The target is the Sm domain of mouse Gem-associated protein 7: RYLRSLLAMVGHPVSFTLHEGVHVTAQFGATDLDVANFYVSQLQTPIGVQAEALLRCSDIISYSFKL

The starting antibody Fv, with heavy (HC) and light (LC) chains each numbered sequentially: VH: QVQLVQSGAEVKKPGSSVKVSCKASGGNFRLFTFSWVRQAPGQGLEYLGEVWLIFGTLNYNKKFKGRVTITADKSTSTAYMELSSLRSEDTAVYYCARVGLGGDGSDALKAYWGQGTMVTVSS VL: DVVMTQSPLSLPVTLGQPASISCRSSQSLVSSVGDTYLNWFQQRPGQSPRRLIYKASNRDSGVPDRFSGSGSGTDFTLKISRVEAEDVGVYYCMQTISVPRTFGQGTKLEIK

Predicted starting complex, target first:
Amino acid sequence: RYLRSLLAMVGHPVSFTLHEGVHVTAQFGATDLDVANFYVSQLQTPIGVQAEALLRCSDIISYSFKL
Amino acid sequence: QVQLVQSGAEVKKPGSSVKVSCKASGGNFRLFTFSWVRQAPGQGLEYLGEVWLIFGTLNYNKKFKGRVTITADKSTSTAYMELSSLRSEDTAVYYCARVGLGGDGSDALKAYWGQGTMVTVSS
Amino acid sequence: DVVMTQSPLSLPVTLGQPASISCRSSQSLVSSVGDTYLNWFQQRPGQSPRRLIYKASNRDSGVPDRFSGSGSGTDFTLKISRVEAEDVGVYYCMQTISVPRTFGQGTKLEIK
């Protein structure tokens, strides 16, 4: 199902569009059972790299995986 | 359009703490990072740490061994940097800087700096 | 920590002439997705620093096009095509690939 598809993406590149058109990319690490949070690594932002981050679903407009 | 106004100069004794404020006006406060940088008289720039407001992430320069505490108050659009256990070597101008994460706005990636806060540590 | 080394540390320039400032890093500033995390800052006398260039080559809004950044991996250059009197100040490079973010020592640009 949807959650199973997300779990298969562990370790794959993921892109996020946040509010106001903010775009970041990272490596997908995990999500919780309700898909309320995304745990990622190597978060690439316009201003710097963050080794690890937790992105809340409420901050995310959309996301996509690169296969 | 975005302005950062820092609290006024302070004179402190060794061993005490200082808390510098940085009030932002304009822009979407949630989408900013706030960085703290200092400059000792006649010296270069030194990174203290930063807060990434949308992610709730704090990064600190380990050189300061936990003496730096960075916080932010969304309701007042104000970031804070507290430096504890002050030494004479901490005499410097302390700057806050705001950098946007990107987006569609005209100042989305622009960096803004506060006017600086002189902190003098002397007996 | 990533060490950032600038040269020259002092740069006297004649008005209207080009200027070039070099910055080297102790390790690559290129991320796993190919972005280069090198910024350039200007600090005019008595003023706060101002970002000129982000991600090695992108000018901030409001920065004159006489400023340009270039470089690869560990070697970076800030160029000013025609130096103006308002360009006097100290220029710093800074990396944001890792924590702590680190600055070069600064290059003082003066009109001779």
């Amino acid at each position: 199902r949807y959650l199973r598809s997300l779990l298969a993406m562990v370790g794959h590149p993921v892109s996020f569009t946040l509010h106001e058109g903010v775009h970041v990319t990272a490596q997908f690490g995990a999500t919780d059972l309700d898909v309320a949070n995304f745990y990622v690594s190597q978060l690439q932002t316009p201003i710097g790299v963050q080794a690890e981050a937790l992105l809340r679903c409420s901050d995310i407009i959309s996301y996509s995986f690169k296969l | 359009q975005v302005q950062l106004v820092q609290s006024g100069a302070e004179v402190k004794k060794p061993g005490s703490s200082v808390k510098v404020s940085c009030k932002a006006s304009g822009g979407n406060f949630r989408l900013f990072t706030f960085s703290w940088v200092r400059q000792a008289p006649g010296q270069g720039l030194e990174y203290l740490g930063e807060v990434w407001l949308i992610f709730g992430t704090l990064n600190y320069n380990k050189k300061f061994k936990g003496r730096v505490t960075i916080t932010a108050d969304k309701s007042t659009s104000t970031a804070y940097m507290e430096l504890s256990s002050l030494r004479s070597e901490d005499t410097a101008v302390y700057y806050c800087a705001r950098v946007g994460l990107g987006g569609d706005g005209s100042d989305a990636l622009k960096a803004y700096w506060g006017q600086g806060t002189m902190v003098t540590v002397s007996s | 920590d990533v060490v950032m080394t600038q040269s020259p540390l002092s740069l006297p320039v004649t008005l209207g002439q080009p200027a070039s400032i070099s910055c080297r890093s102790s390790q690559s500033l290129v991320s796993s997705v190919g972005d280069t995390y090198l910024n350039w800052f200007q600090q005019r006398p008595g003023q706060s620093p101002r970002r000129l260039i982000y991600k090695a080559s992108n000018r901030d809004s409001g920065v004159p096009d006489r400023f340009s950044g270039s470089g690869s991996g560990t070697d970076f250059t800030l160029k000013i095509s025609r130096v103006e009197a308002e360009d006097v100040g100290v220029y710093y490079c800074m990396q944001t690939i890792s924590v702590p973010r680190t600055f070069g020592q600064g290059t003082k640009l003066e009109i001779k």

All structures and binding outcomes here are computed predictions, untested by experiment.

The first candidate combines HC I54M, LC K55A and LC T96F, and predicted binding is reduced. Methionine only grazes target L18 and D59, where isoleucine sat snugly, and alanine gives up lysine's contact with target P46. Phenylalanine rests against target I47 and G48 but loses threonine's hydrogen bond to the I47 backbone.

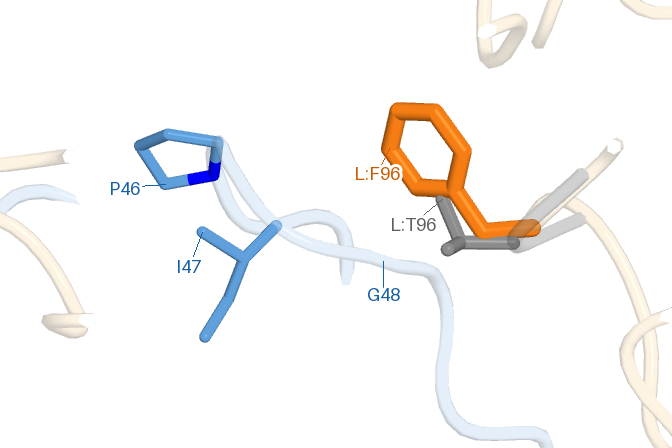
LC T96F beside target P46, I47 and G48, with the old side chain gray, the new one orange and the target blue. Dashes in these pictures mark polar contacts in a single prediction; the text follows the consensus of the predictions, so the two can differ.

HC G56S, LC V33L and LC T96K together are predicted to boost binding. Serine brushes target R56, and leucine extends valine's contact with target Q44 to T25. Lysine keeps the hydrogen bonds to the backbone of target I47 and V49 while also leaning on I47. No single mutation can take the credit, and all three pass into the current lead.

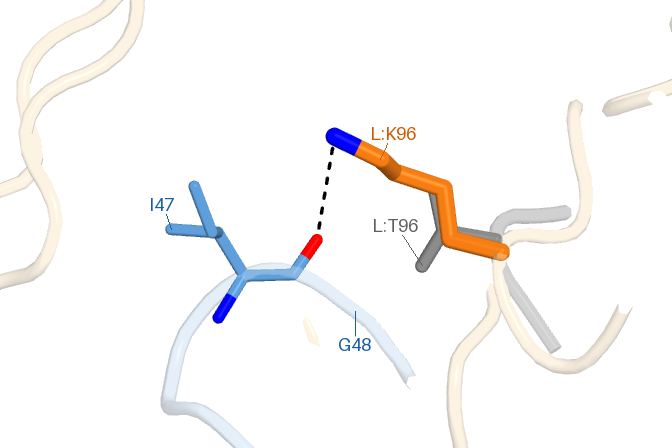
LC T96K next to target I47 and G48.

With HC W52H, HC G103V and LC R101Y, predicted affinity is lower. Histidine leaves tryptophan's patch on target T45, I47 and G48 to hydrogen-bond with target Q50, which the tyrosine also engages. Valine adds a backbone hydrogen bond with target E20. Elsewhere, HC R30 loses its salt bridge to target D59, which may help outweigh the new bonds.

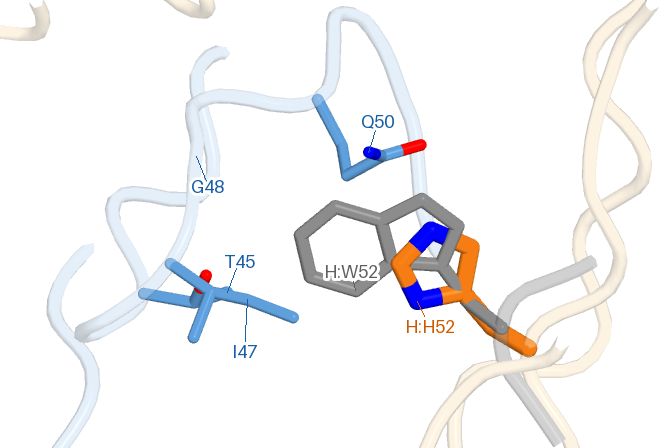
HC W52H among target T45, I47, G48 and Q50.

Pairing HC D104Y with LC I97F is predicted to be neutral, so neither is kept. Tyrosine lies against target E20 and G21, and the backbone hydrogen bond with E20 shifts from HC position 104 to 103. Phenylalanine touches target V49, as isoleucine did.

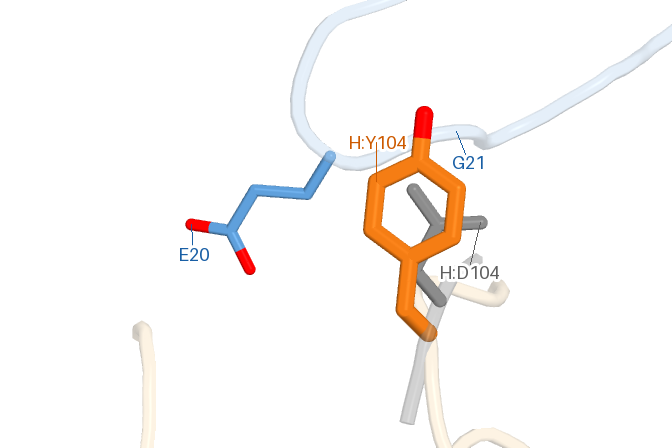
HC D104Y alongside target E20 and G21.

Next come HC T57L, HC G103T and LC S31Q, which are predicted to destabilize the complex. Leucine gains target A53, and threonine bonds to the backbone of target E20 and G21. However, the longer glutamine bonds to target Q42 instead of Q44, and LC S32 loses its own Q44 bond, suggesting that short polar side chains fit this spot better.

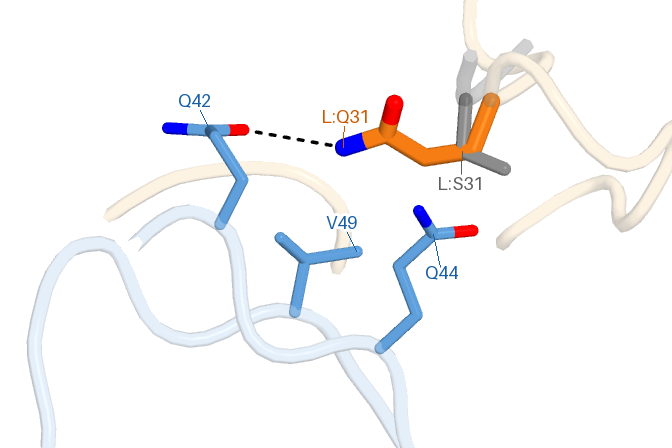
LC S31Q with target Q42, Q44 and V49.

HC W52S and LC S32H leave predicted binding unchanged and are set aside. Serine abandons tryptophan's contacts with target T45, I47 and G48, while HC E50 gains a hydrogen bond to target Q50. Histidine trades a bond to target Q44 for contact with Q42. The large tryptophan ring appears dispensable.

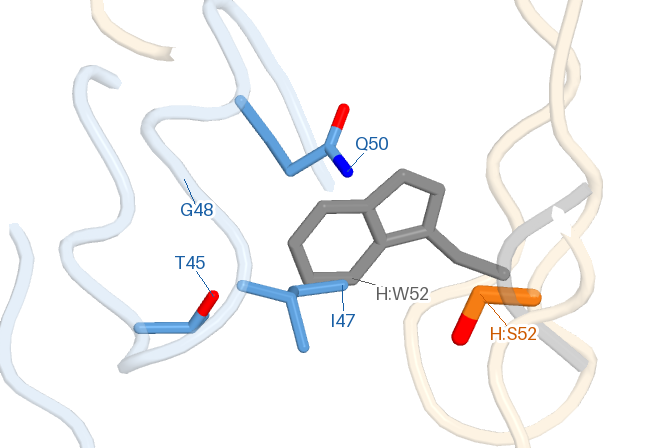
HC W52S near target T45, I47, G48 and Q50.

A candidate carrying HC T57Q and LC D35N has about the same predicted affinity as the current lead. Glutamine reaches beyond target Q50 to E52 and A53 and bonds to the E52 backbone, while asparagine just skims target Q44. The extra contacts bring no evident benefit, and the lead stands.

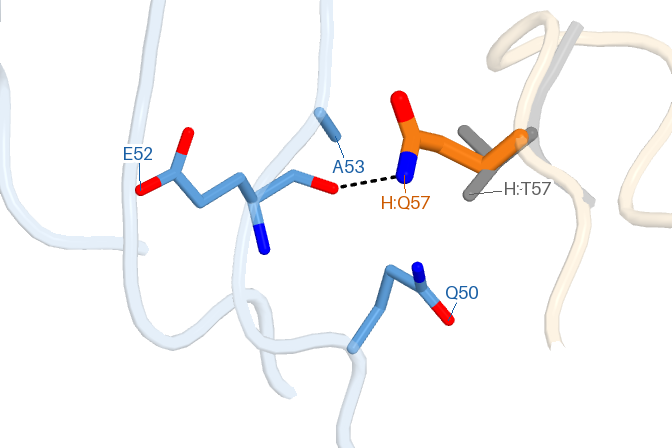
HC T57Q beside target Q50, E52 and A53.

LC S31Q, LC K55F and LC R101N are predicted to be strongly deleterious. Glutamine again swaps a bond to target Q44 for one to Q42, and phenylalanine keeps the contact with target P46. Asparagine, much shorter than arginine, loses the hydrogen bond to the target V49 backbone, and LC K96 loses its bond to target I47. A looser grip on this stretch of backbone is a plausible cause.

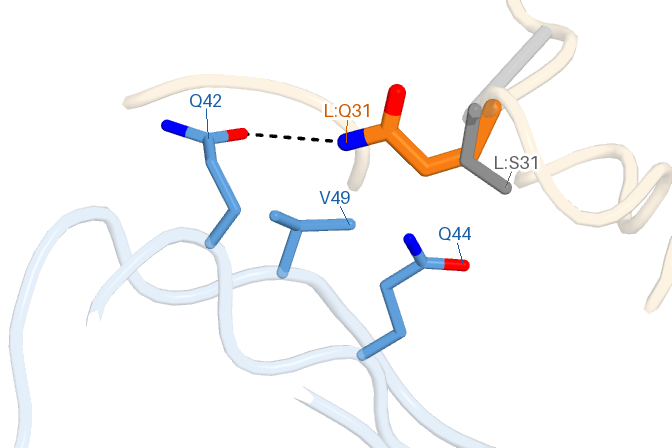
LC S31Q shown against target Q42, Q44 and V49.

Predicted binding is slightly reduced by HC V99T with LC I97L. Both keep their partners, target I47 and V49 respectively, while LC L33 and D35 replace LC S32 in bonding to target Q44. Placing threonine's hydroxyl against a hydrocarbon side chain may cost a little, but the contacts give no clear explanation.

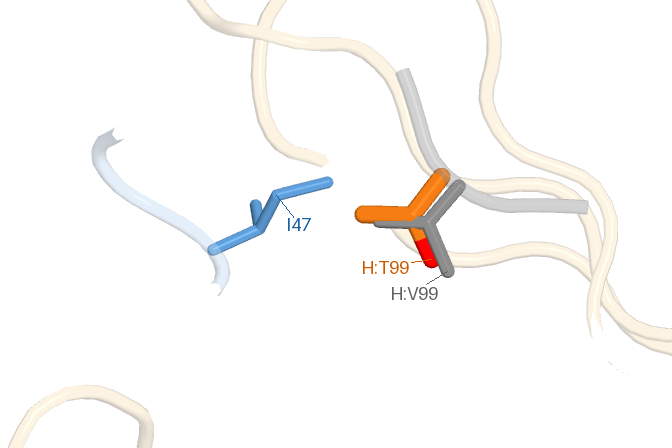
HC V99T next to target I47.

Combining HC N28R and HC F55G is predicted to diminish binding. Arginine turns a hydrogen bond with target E20 into a salt bridge. Glycine, though, removes the ring that nestled among target L18, L43, T45 and L55. Uncovering that largely hydrophobic patch probably costs more than the charge pair returns.

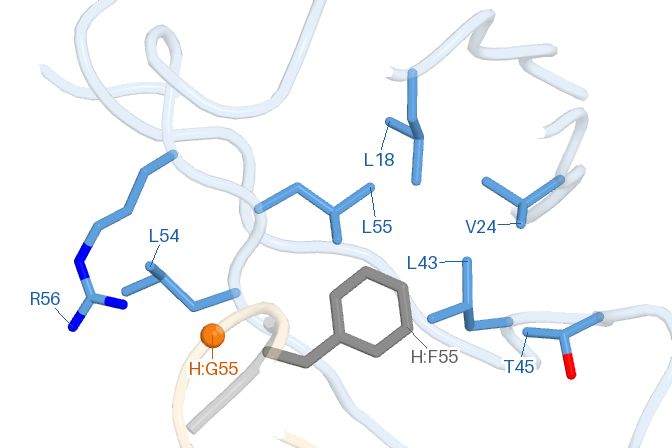
HC F55G amid target residues including L18, L43, T45 and L55.

For HC W52T, HC G103L and LC L33Q, predicted affinity is higher. Threonine makes little contact itself, but HC E50 bonds to target Q50, as it did with serine here, and HC I54 settles onto target L18. Leucine adds a backbone bond with target E20 and touches G21, while glutamine retains target T25 and Q44. A smaller residue at HC 52 may let its neighbors fit better, though its effect is not isolated. This candidate becomes the current lead.

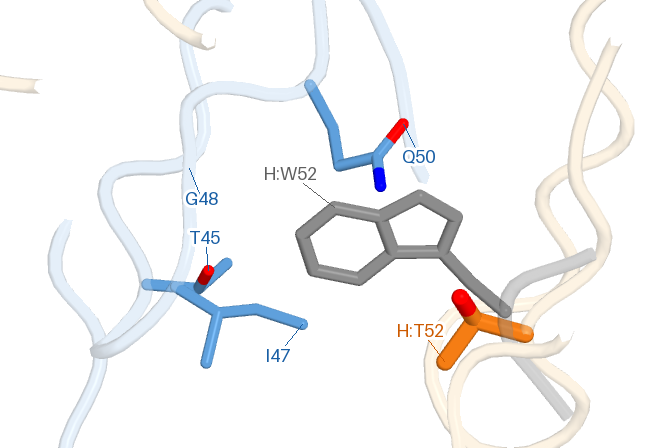
HC W52T with target T45, I47, G48 and Q50.

On this background, HC V99T and LC K96V are predicted to be neutral and are not adopted. Threonine still meets target I47. Valine drops lysine's contacts with target I47 in favor of G48 but preserves the backbone pairing with V49. HC L109 regains target P46, perhaps offsetting the loss.

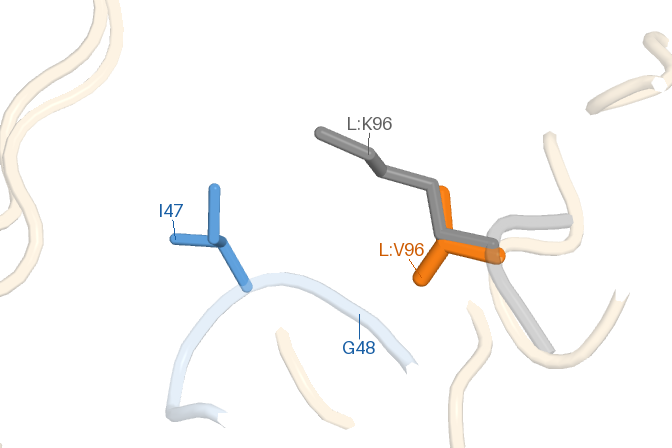
LC K96V beside target I47 and G48.

Introducing HC L103K, LC Y37L and LC R101M is predicted to destabilize the complex greatly. Without tyrosine's hydroxyl and ring, LC L37 loses the bond to the target T45 backbone and the contacts with I47 and V49. Methionine cannot supply arginine's bond to target V49, and LC K96 also lets go of that residue. HC K103 loses the backbone bond with target E20. As with LC R101N, a steep drop accompanies the loss of bonds to the target backbone.

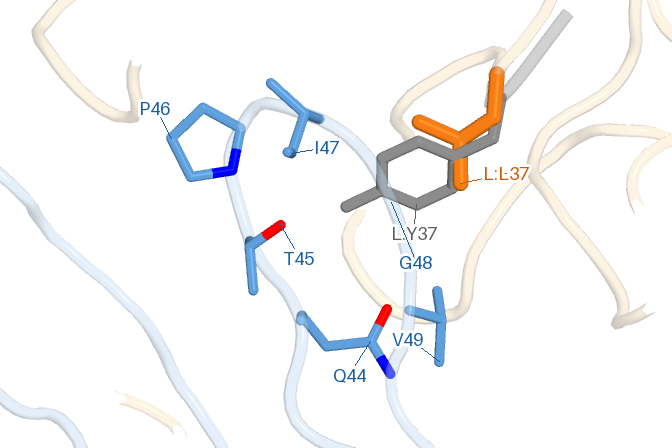
LC Y37L along target Q44 through V49.

Predicted binding is essentially unchanged with HC T57Q, HC L103G and LC K96V, so the current lead stays. This time glutamine only brushes target Q50, E52 and A53. Glycine gives up leucine's hold on target E20 and G21, and valine again exchanges target I47 for G48. The leucine seems to be optional.

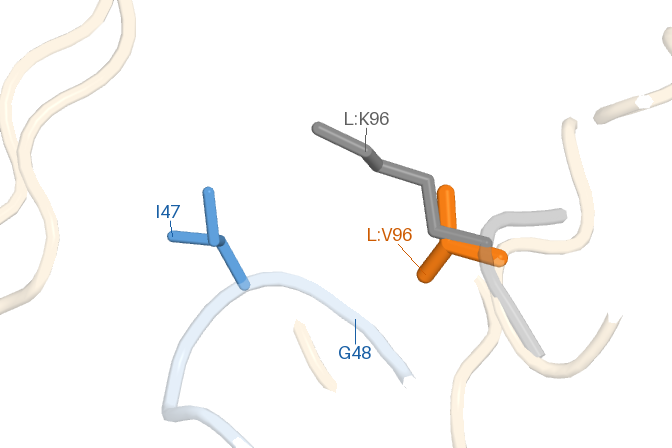
LC K96V viewed with target I47 and G48.

HC T33I, HC T57H and LC Q33Y are predicted to be deleterious. Isoleucine still touches target I47, and tyrosine still touches target T25 and Q44, so their bulk wins no new partners. Histidine moves from target Q50 and A53 to E52, and LC K96 no longer leans on target I47. The contacts do not single out a culprit.

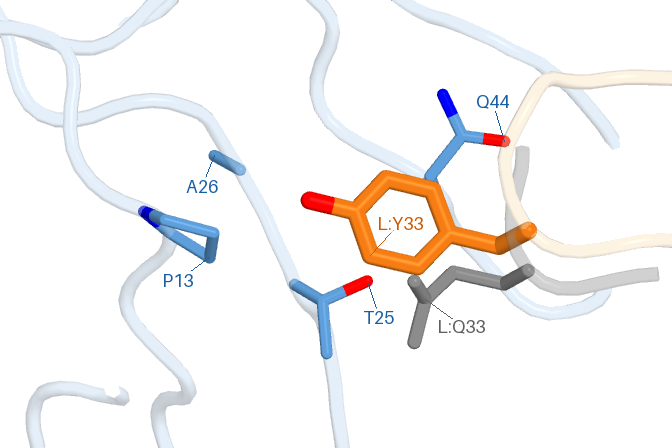
LC Q33Y near target P13, T25, A26 and Q44.

HC L103G and LC K96T, both returns to starting residues, are predicted to be beneficial and are kept. Glycine releases the backbone bond with target E20, while HC L109 recovers target P46. Threonine maintains the backbone bonds to target I47 and V49 with a compact, uncharged side chain. Similarly shaped valine lacked the I47 bond, so the hydroxyl may matter, although no candidate tests it alone.

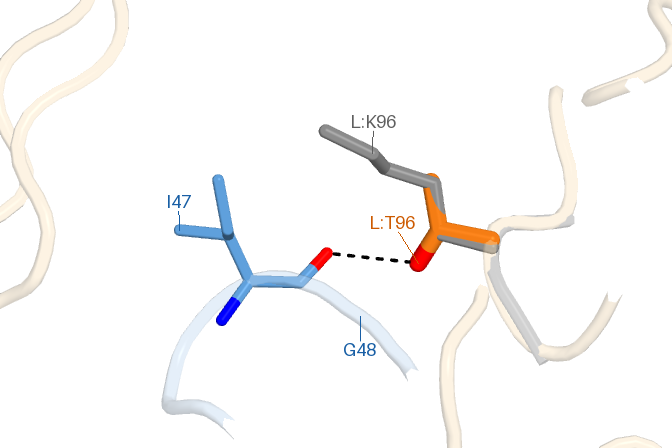
LC K96T alongside target I47 and G48.

This is the best design overall, differing from the start by HC W52T, HC G56S and LC V33Q. Its predicted binding is greatly improved over the start, with moderate confidence in the modelled interface.

Its sequence is: VH: QVQLVQSGAEVKKPGSSVKVSCKASGGNFRLFTFSWVRQAPGQGLEYLGEVTLIFSTLNYNKKFKGRVTITADKSTSTAYMELSSLRSEDTAVYYCARVGLGGDGSDALKAYWGQGTMVTVSS VL: DVVMTQSPLSLPVTLGQPASISCRSSQSLVSSQGDTYLNWFQQRPGQSPRRLIYKASNRDSGVPDRFSGSGSGTDFTLKISRVEAEDVGVYYCMQTISVPRTFGQGTKLEIK

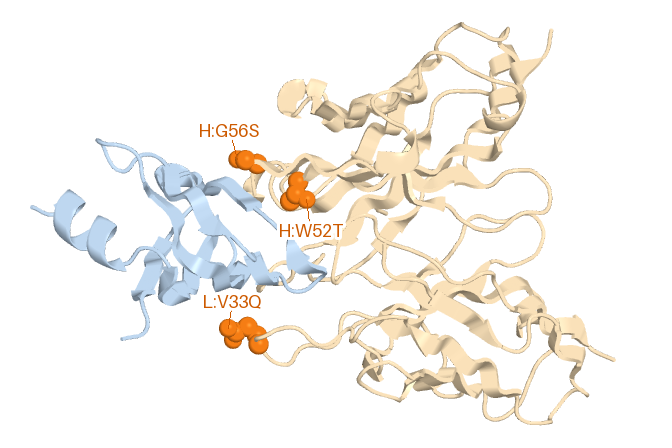
The final complex, with the target pale blue, the antibody pale orange and the side chains that differ from the start as orange spheres.

Above all, the predictions favor a binder that grips target Q44 through V49. That calls for tyrosine at LC 37, arginine at LC 101 and threonine at LC 96 to hydrogen-bond with the backbone, and a short polar serine at LC 31 for target Q44. Nonpolar HC V99, L101 and L109 cover target P46 and I47. Nearby, HC I54 and F55 supply hydrophobic bulk for the patch around target L18, V24 and L43, and HC R30 pairs with target D59.

The favored design also has small hydroxyl-bearing residues at HC 52 and 56, with HC E50 bonding to target Q50 and HC S56 to the target L54 backbone, plus glutamine at LC 33 against target Q44. Because mutations came in groups, these preferences are inferences. The predictions argue against stripping the ring from HC F55, replacing LC Y37 or R101, or lengthening LC S31, even when new contacts appear elsewhere.